User: My target is a Bacillus protein annotated as exosporium leader peptide, and I have an 86-residue minibinder for it. Where does the binder sit?

Target sequence: MDEFLSSAAINPNLVGPTLPPVPPFTLPTGPTGPTGPTGPTGPTGPTGSLSVAYGTFWQTEIITVPFESPFSFNQAAPMVGGISLLNPTTINITQAGDYRISFISSINLTVALSFPYSPTISILLNNSLIPNFKATFGLSILDPEDVDCAQLIGDTILSVPANSTLQLINNSFVGDTDIRTCDNGINALELNIIKLN

Starting binder: ETRRERAAEIHKKVFPLVVEFLAKKLGISPRAAGRQYPKIFMQMFQIIKEHIDRGGLSSEEIVKETAKEMKQMIAEMDEEELREFQ

In silico complex, binder last:
């Protein structure tokens, strides 16, 4: 019978005998199915830091973001403590520290896409992805469903060096696909960033 | 053609097999299983890429082998372990 299949319960072809889930747990924490857009997690209450920094950035227009290209913001307020927008796609962070970074984007499901569709957004810190898929978030959409839009949410804490840049990048590596935001009469994308220490 | 394009095509074929199995185990719809467990399918994509890189299997064989491996992995997980893939 199929001893070969039973001896492959861990699947040696996959990772030899070590079958931890790969990639590591934190990599693709894409939206845990939007629990409804909590929206950007508002700033956590005061953390006792004396050196404050925070900002909110959003996009009011429909945008199409090619694979490996950054998302753009056309609105920014507030911007405190060295948080600013260097150009439409790039946030500047002057102070080193641990930052909570959260975002929500409404993703268009009706534009000529093939399914399953796996839109993926990653935080790019100083032009680099965070290792082990930390700060990489996505959806896994079987079919277009009966709705036009899905919410993709990211939320993480990053250690940020002084004088860093931060972007959101379309990292939809399954199929190298574009992302188009929705027209639902509100923000296509919103990001919050707050220094925790 | 390219390894990435081949992996994406195999992913399209494996995805419904795995999402149906996961949905049945959880007692939820396939749409909900996909939405709630994106990390399962990100891991599945890595497994597909590893099969391609190792060589020796046709695309159809990779579909069948990946589906079997994913189903075995899902079947062996309890609710707490599955939560880590949400």
């Amino acid at each position: 019978m199929d001893e070969f299949l039973s001896s492959a319960a861990i699947n040696p072809n996959l990772v030899g005998p070590t079958l931890p889930p790969v990639p590591p747990f934190t990599l693709p924490t894409g939206p845990t199915g939007p629990t409804g857009p909590t929206g950007p997690t508002g700033p956590t209450g005061p953390t006792g830091s004396l050196s404050v920094a925070y900002g909110t950035f959003w996009q009011t227009e429909i945008i199409t973001v090619p694979f490996e290209s950054p998302f753009s913001f056309n609105q920014a307020a507030p911007m405190v403590g060295g948080i600013s927008l260097l150009n439409p796609t790039t946030i500047n962070i002057t102070q080193a520290g641990d930052y909570r970074i959260s975002f929500i984007s409404s993703i268009n499901l009706t534009v000529a896409l093939s399914f399953p569709y796996s839109p993926t957004i990653s935080i790019l810190l100083n032009n680099s992805l965070i290792p082990n898929f930390k700060a990489t978030f996505g959806l896994s959409i079987l079919d277009p469903e009966d709705v036009d839009c899905a919410q993709l949410i990211g939320d993480t804490i990053l250690s940020v060096p002084a004088n860093s840049t931060l972007q959101l990048i379309n990292n939809s590596f399954v199929g190298d696909t574009d992302i188009r935001t929705c027209d639902n009469g509100i923000n296509a994308l919103e990001l919050n960033i707050i220094k925790l220490n | 053609e390219t390894r990435r394009e081949r992996a994406a095509e195999i992913h399209k074929k494996v995805f419904p097999l795995v999402v149906e199995f996961l949905a049945k185990k959880l007692g939820i719809s396939p749409r909900a299983a996909g939405r709630q467990y994106p990390k399962i399918f990100m891991q599945m994509f890595q497994i597909i890429k590893e099969h391609i890189d190792r060589g020796g299997l046709s695309s159809e064989e990779i579909v069948k082998e990946t589906a079997k491996e994913m189903k075995q992995m899902i079947a062996e997980m309890d609710e707490e372990e599955l939560r880590e893939f949400q």

Advisor: It sits on a patch made mostly of loops, with both hydrophobic and acidic side chains. All the structures and binding effects here are computed estimates that experiments would have to confirm.

From binder helix 1, R4 forms a salt bridge with target D176, H11 rests on target V174, and F15 lies against target P116, S140 and L142. In helix 2, R31 pairs with target D143 and touches E145. In helix 3, F41 meets target S140, and F45 covers target F173 and V174.

User: With that as the working design, will Q86L let the binder engage the target more strongly?

Advisor: No, less strongly, according to the prediction. Q86 ends the binder in a loop and has no lasting target contact. With leucine there, the mutant cannot be placed reliably on the target, and the contacts do not explain why.

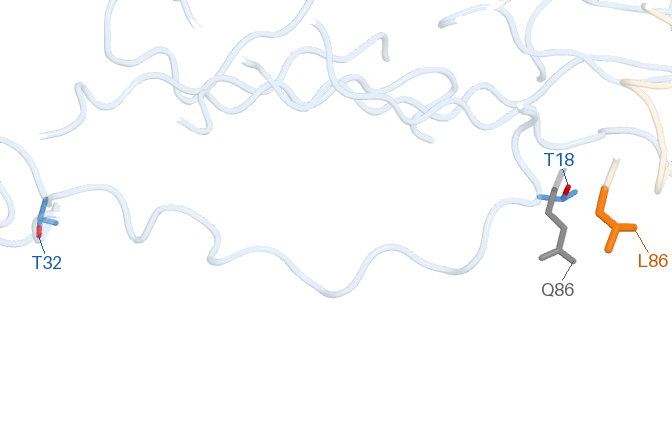
Q86L is shown with the old side chain in gray, the new one in orange, and target T18 and T32 in blue. These views use one predicted model apiece and draw its polar contacts as dashes; only those that persist from model to model count as bonds in the text.

User: What do R31L, R35D and K68Q together do to affinity?

Advisor: They lower the predicted affinity, and the bound position becomes uncertain. R31L removes the salt bridge to target D143. R35D puts an acid in helix 2 where arginine grazes target E145 and its neighbors, while K68 in helix 4 has no steady contact. Losing positive charge beside an acidic loop is a plausible cause, but no single change can be blamed.

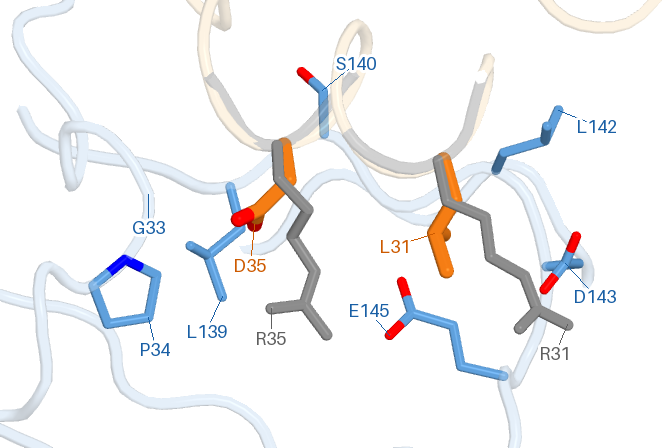
R35D and R31L are laid onto the earlier pose near target S140, L142, D143 and E145.

User: Is P38L something I'd regret ordering, binding-wise?

Advisor: Probably; predicted binding gets much worse. P38 in binder helix 3 only brushes target G138 and S140, and the mutant has no dependable docking position. Leucine may be too bulky here, or proline may help shape the helix.

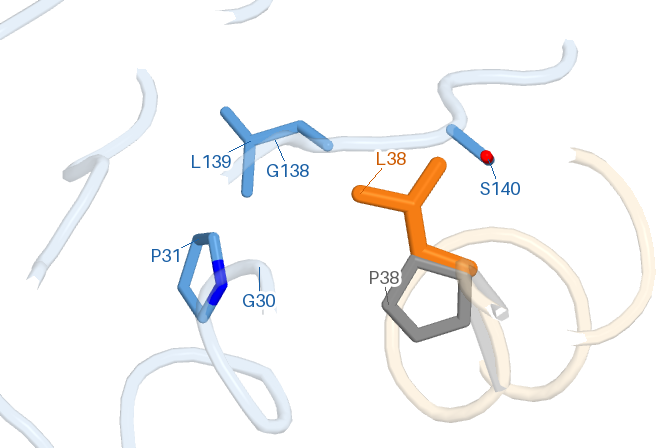
P38L is overlaid on the earlier pose beside target G138, L139 and S140.

User: Is the mutant with R4N, G34N and Q46E a weaker or stronger partner?

Advisor: Much weaker, the prediction suggests, with no clear binding mode. R4N gives up the salt bridge to target D176. G34N adds a side chain in helix 2 close to target S140, and Q46E puts a charge in helix 3 near target F133 and F173. Any of these could contribute.

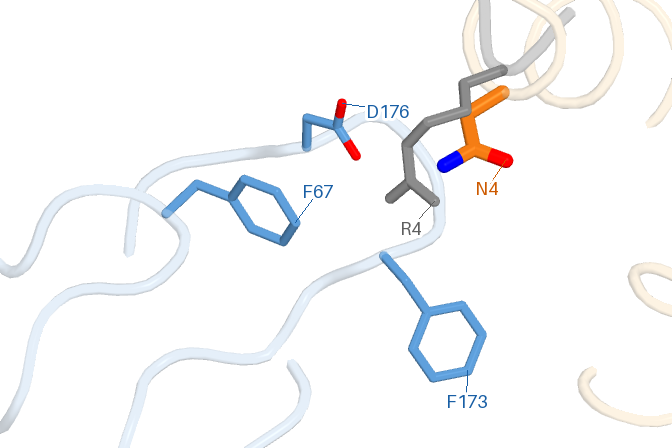
R4N is superimposed on the earlier pose with target F67, F173 and D176.

User: Will R35Y make the binder hold on more strongly?

Advisor: No, it is expected to bind far less strongly. Binder R35 lightly touches target L109, S140, I141, E145 and V147, whereas the tyrosine mutant finds no convincing fit. A flexible, positive side chain may suit this spot better than a neutral ring.

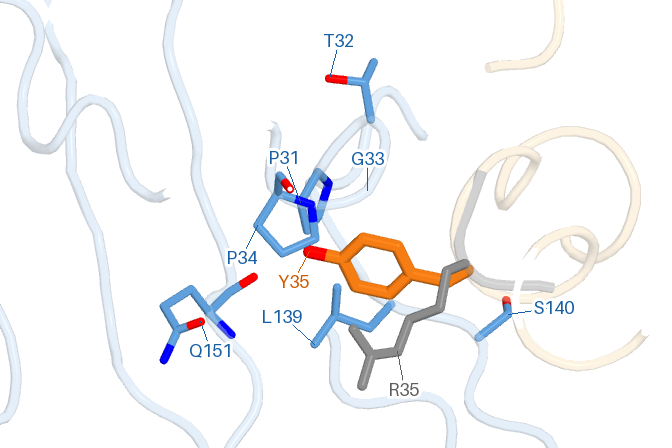
R35Y is laid onto the earlier pose near target L139, S140 and Q151.

User: What does V19S do to affinity?

Advisor: It sharply lowers the computed affinity. V19 in binder helix 1 just reaches target L142, and with serine the binder's placement is uncertain. That contact seems too slight to explain the loss, so valine may also support the binder's own fold.

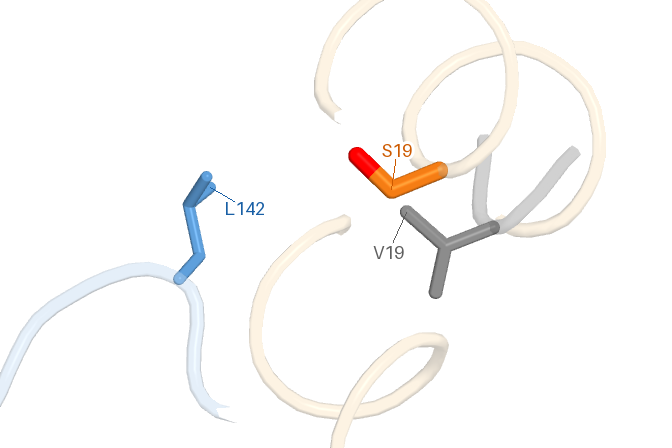
V19S appears beside target L142.

User: Would I regret ordering F85L?

Advisor: Probably; modelled binding gets worse. F85 in binder helix 5 makes no consistent target contact, yet the mutant lacks a reliable bound arrangement. The contacts offer no explanation, and the starting sequence remains the working design.

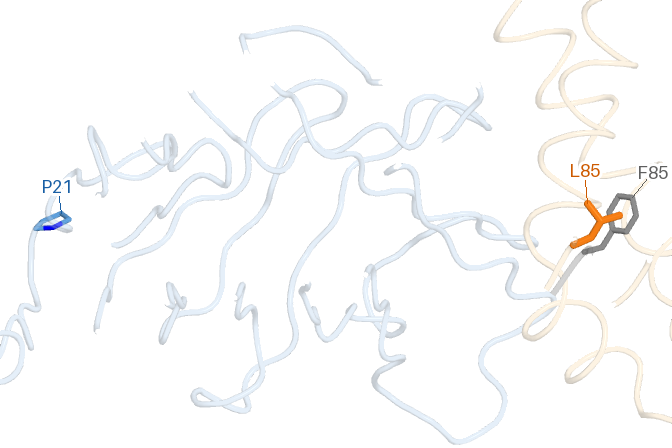
F85L is shown with target P21.

User: Is the H11Y mutant a weaker or stronger partner?

Advisor: Stronger, it appears from the prediction. In binder helix 1, histidine rests on target V174. Tyrosine keeps that contact, reaches target P116 and hydrogen-bonds to target S118, so its longer, hydroxyl-tipped side chain seems to span these loops better. The binder also shifts, and its R31 gains a hydrogen bond to the backbone of target P144. H11Y joins the working design.

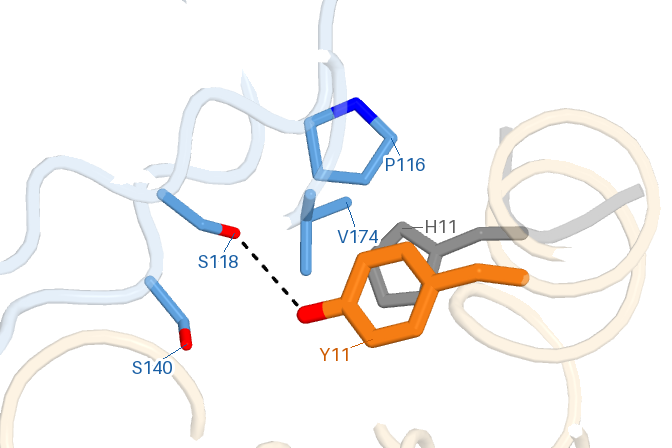
H11Y is shown among target P116, S118, S140 and V174.

User: On that background, will F45A let the binder engage more strongly?

Advisor: No, predicted binding is far weaker. Binder F45 lies against target F173 and V174, and with alanine there is no trustworthy placement. A methyl group probably cannot cover this hydrophobic patch as the ring does.

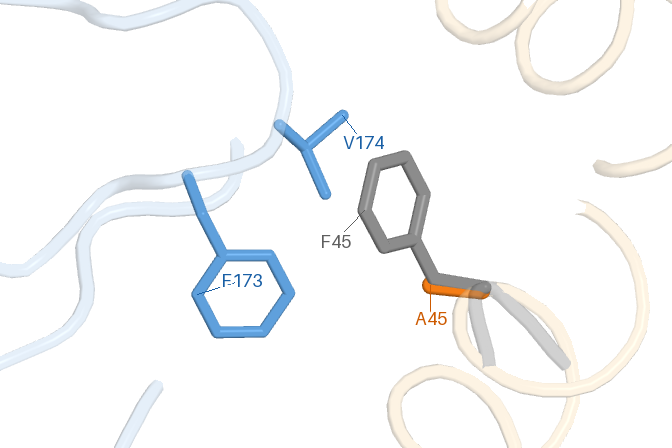
F45A is overlaid on the earlier pose against target F173 and V174.

User: What happens to affinity with K12E, R31L and R35E?

Advisor: It is predicted to fall steeply, leaving the complex poorly defined. In the working design, K12 in helix 1 leans on target P116, and R31 engages target D143, P144 and E145. Binder R35 now lies along target I141 and forms a salt bridge with E145. Removing both bridges while adding acids probably clashes with the loop's negative charge, though the individual effects cannot be separated.

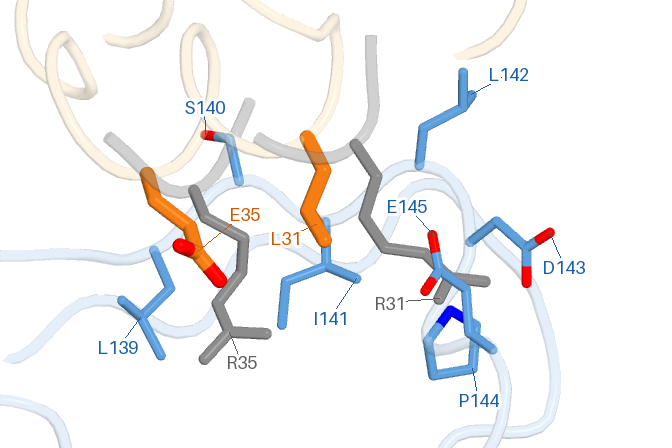
R35E and R31L appear alongside target I141, D143, P144 and E145.

User: Is F41A an order I'd regret?

Advisor: Probably; computed binding gets worse. Binder F41 only skims target S140 in the working design, and alanine skims target S140 and F173. The binder shifts, bringing its Y11, P16 and R35 against target F173, L142 and E145, respectively. However, its P38 loses packing with target G138, and its F45 with target V174. The F41 ring may therefore help position helix 3.

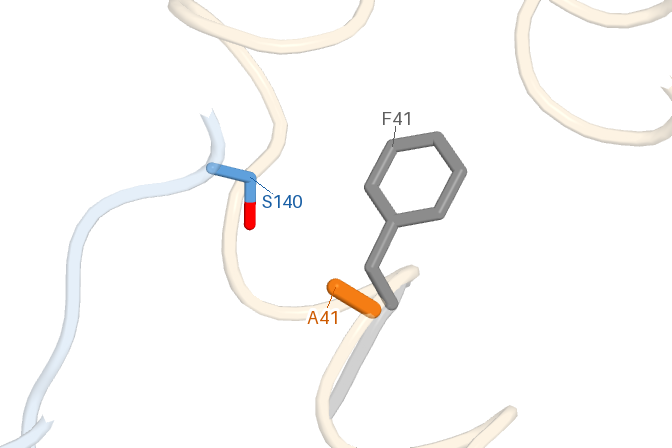
F41A is shown near target S140, with the old binder laid onto the new pose.

User: Does R35Q make a weaker or stronger partner?

Advisor: A much weaker one, as modelled, with no settled position on the target. Binder R35 contacts target I141 and pairs with E145. Glutamine is polar but shorter and uncharged, so this single change suggests that arginine's charge, reach or both matter.

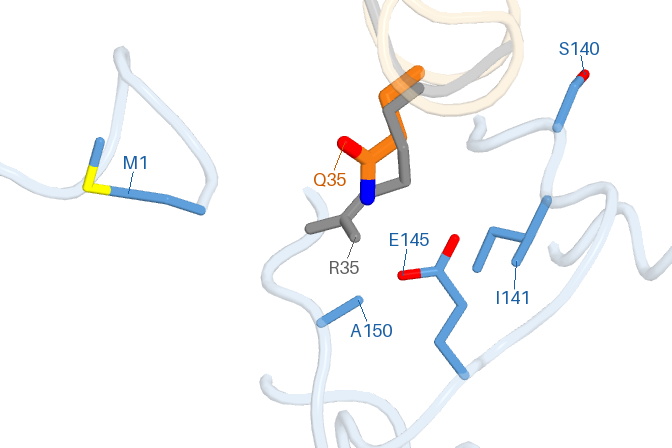
R35Q is shown with target S140, I141, E145 and A150.

User: Will K49L let the binder engage the target more strongly?

Advisor: Yes, more strongly, by prediction. Neither lysine nor leucine at this helix 3 position keeps a steady target contact, although the binder shifts. The contacts do not explain the gain; an indirect effect on the helix is possible. The working design now carries H11Y and K49L.

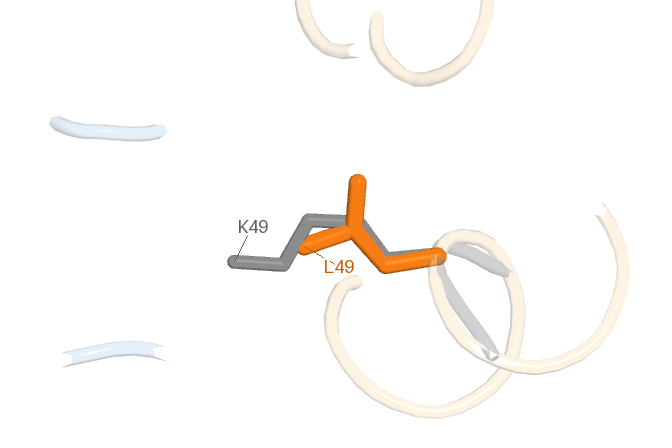
K49L is shown with the old binder laid onto the new pose and no target residue near enough to draw.

User: What does Q46V do to affinity?

Advisor: It lowers the expected affinity. Binder Q46 sits against target F133 in the working design, and valine keeps that contact in a shifted complex. The contacts leave the cause unclear, though valine's branched side chain is generally less suited to a helix. Q46 stays.

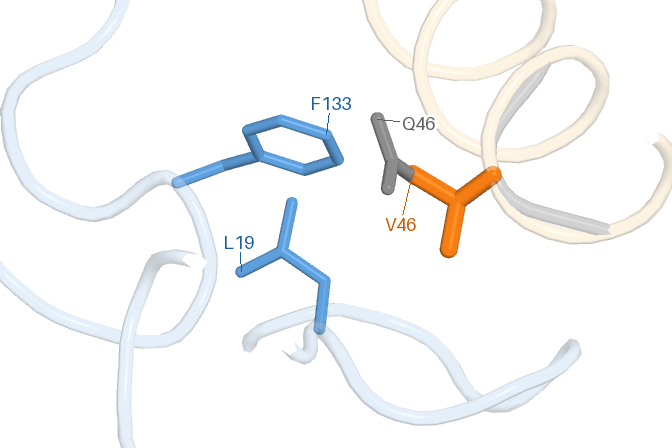
Q46V appears with target L19 and F133, with the old binder overlaid on the new pose.

User: Would I regret ordering A8Q, G34A and F45W together?

Advisor: No, they improve predicted binding, and all three enter the working design. In binder helix 1, A8 merely grazes target G175, whereas Q8 hydrogen-bonds to target D176 and the backbone of F173 and V174, and also rests on V174. Binder W45 covers target F173 and V174 as F45 does, with a larger ring.

Binder G34 has a backbone hydrogen bond to target S140, which gives way to light contacts with S140 and L142 for A34. As the binder shifts, its P38 loses packing with target G138, and its M42 with target F173. The new hydrogen bonds and larger ring may outweigh these losses, but no change is tested alone.

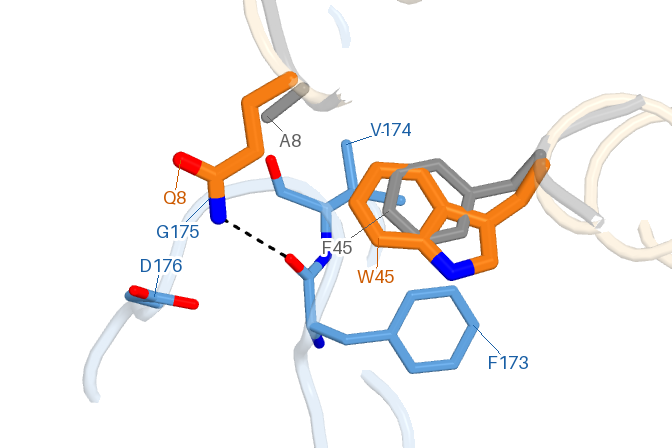
F45W and A8Q are shown with target F173, V174, G175 and D176, with the old binder laid onto the new pose.

User: Which design comes out best overall?

Advisor: The one carrying A8Q, H11Y, G34A, F45W and K49L. It is predicted to bind far better than the start, and its interface is modelled with confidence.

Final binder: ETRRERAQEIYKKVFPLVVEFLAKKLGISPRAAARQYPKIFMQMWQIILEHIDRGGLSSEEIVKETAKEMKQMIAEMDEEELREFQ

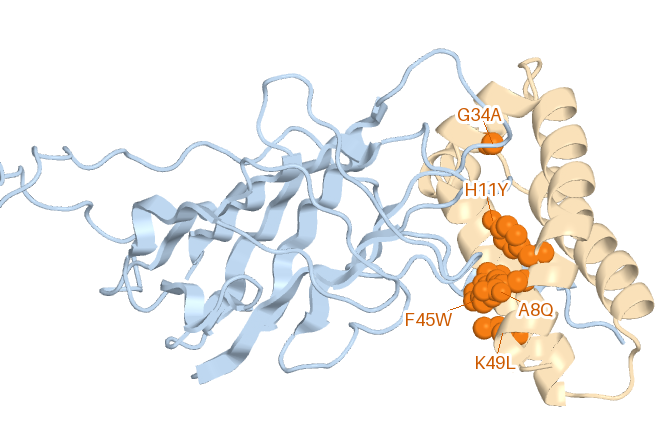
The whole final complex has the target in pale blue, the binder in pale orange, and side chains that differ from the start as orange spheres.

User: So what does this target want from a binder?

Advisor: The predictions favor aromatic side chains over its hydrophobic loop residues: binder Y11 on target P116 and V174, F15 on target P116 and L142, and W45 on target F173 and V174. Nearby, binder M42 lies against target F133, T136 and F137, and binder Q46 also meets F133.

They also favor long, positive side chains facing the acids, with binder R4, R31 and R35 paired to target D176, D143 and E145, respectively. Hydrogen bonds to the target's backbone complete the interface, from binder Q8 to F173 and V174, R31 to P144, and the R35 backbone to S140.

On the binder, they argue against replacing R35 with tyrosine or glutamine, cutting the rings at 41 or 45 down to alanine, and combining changes that make the charge more negative. They also favor keeping V19, P38, Q46, F85 and Q86 over the replacements tried, and leucine over lysine at 49, so even positions with little or no target contact need care.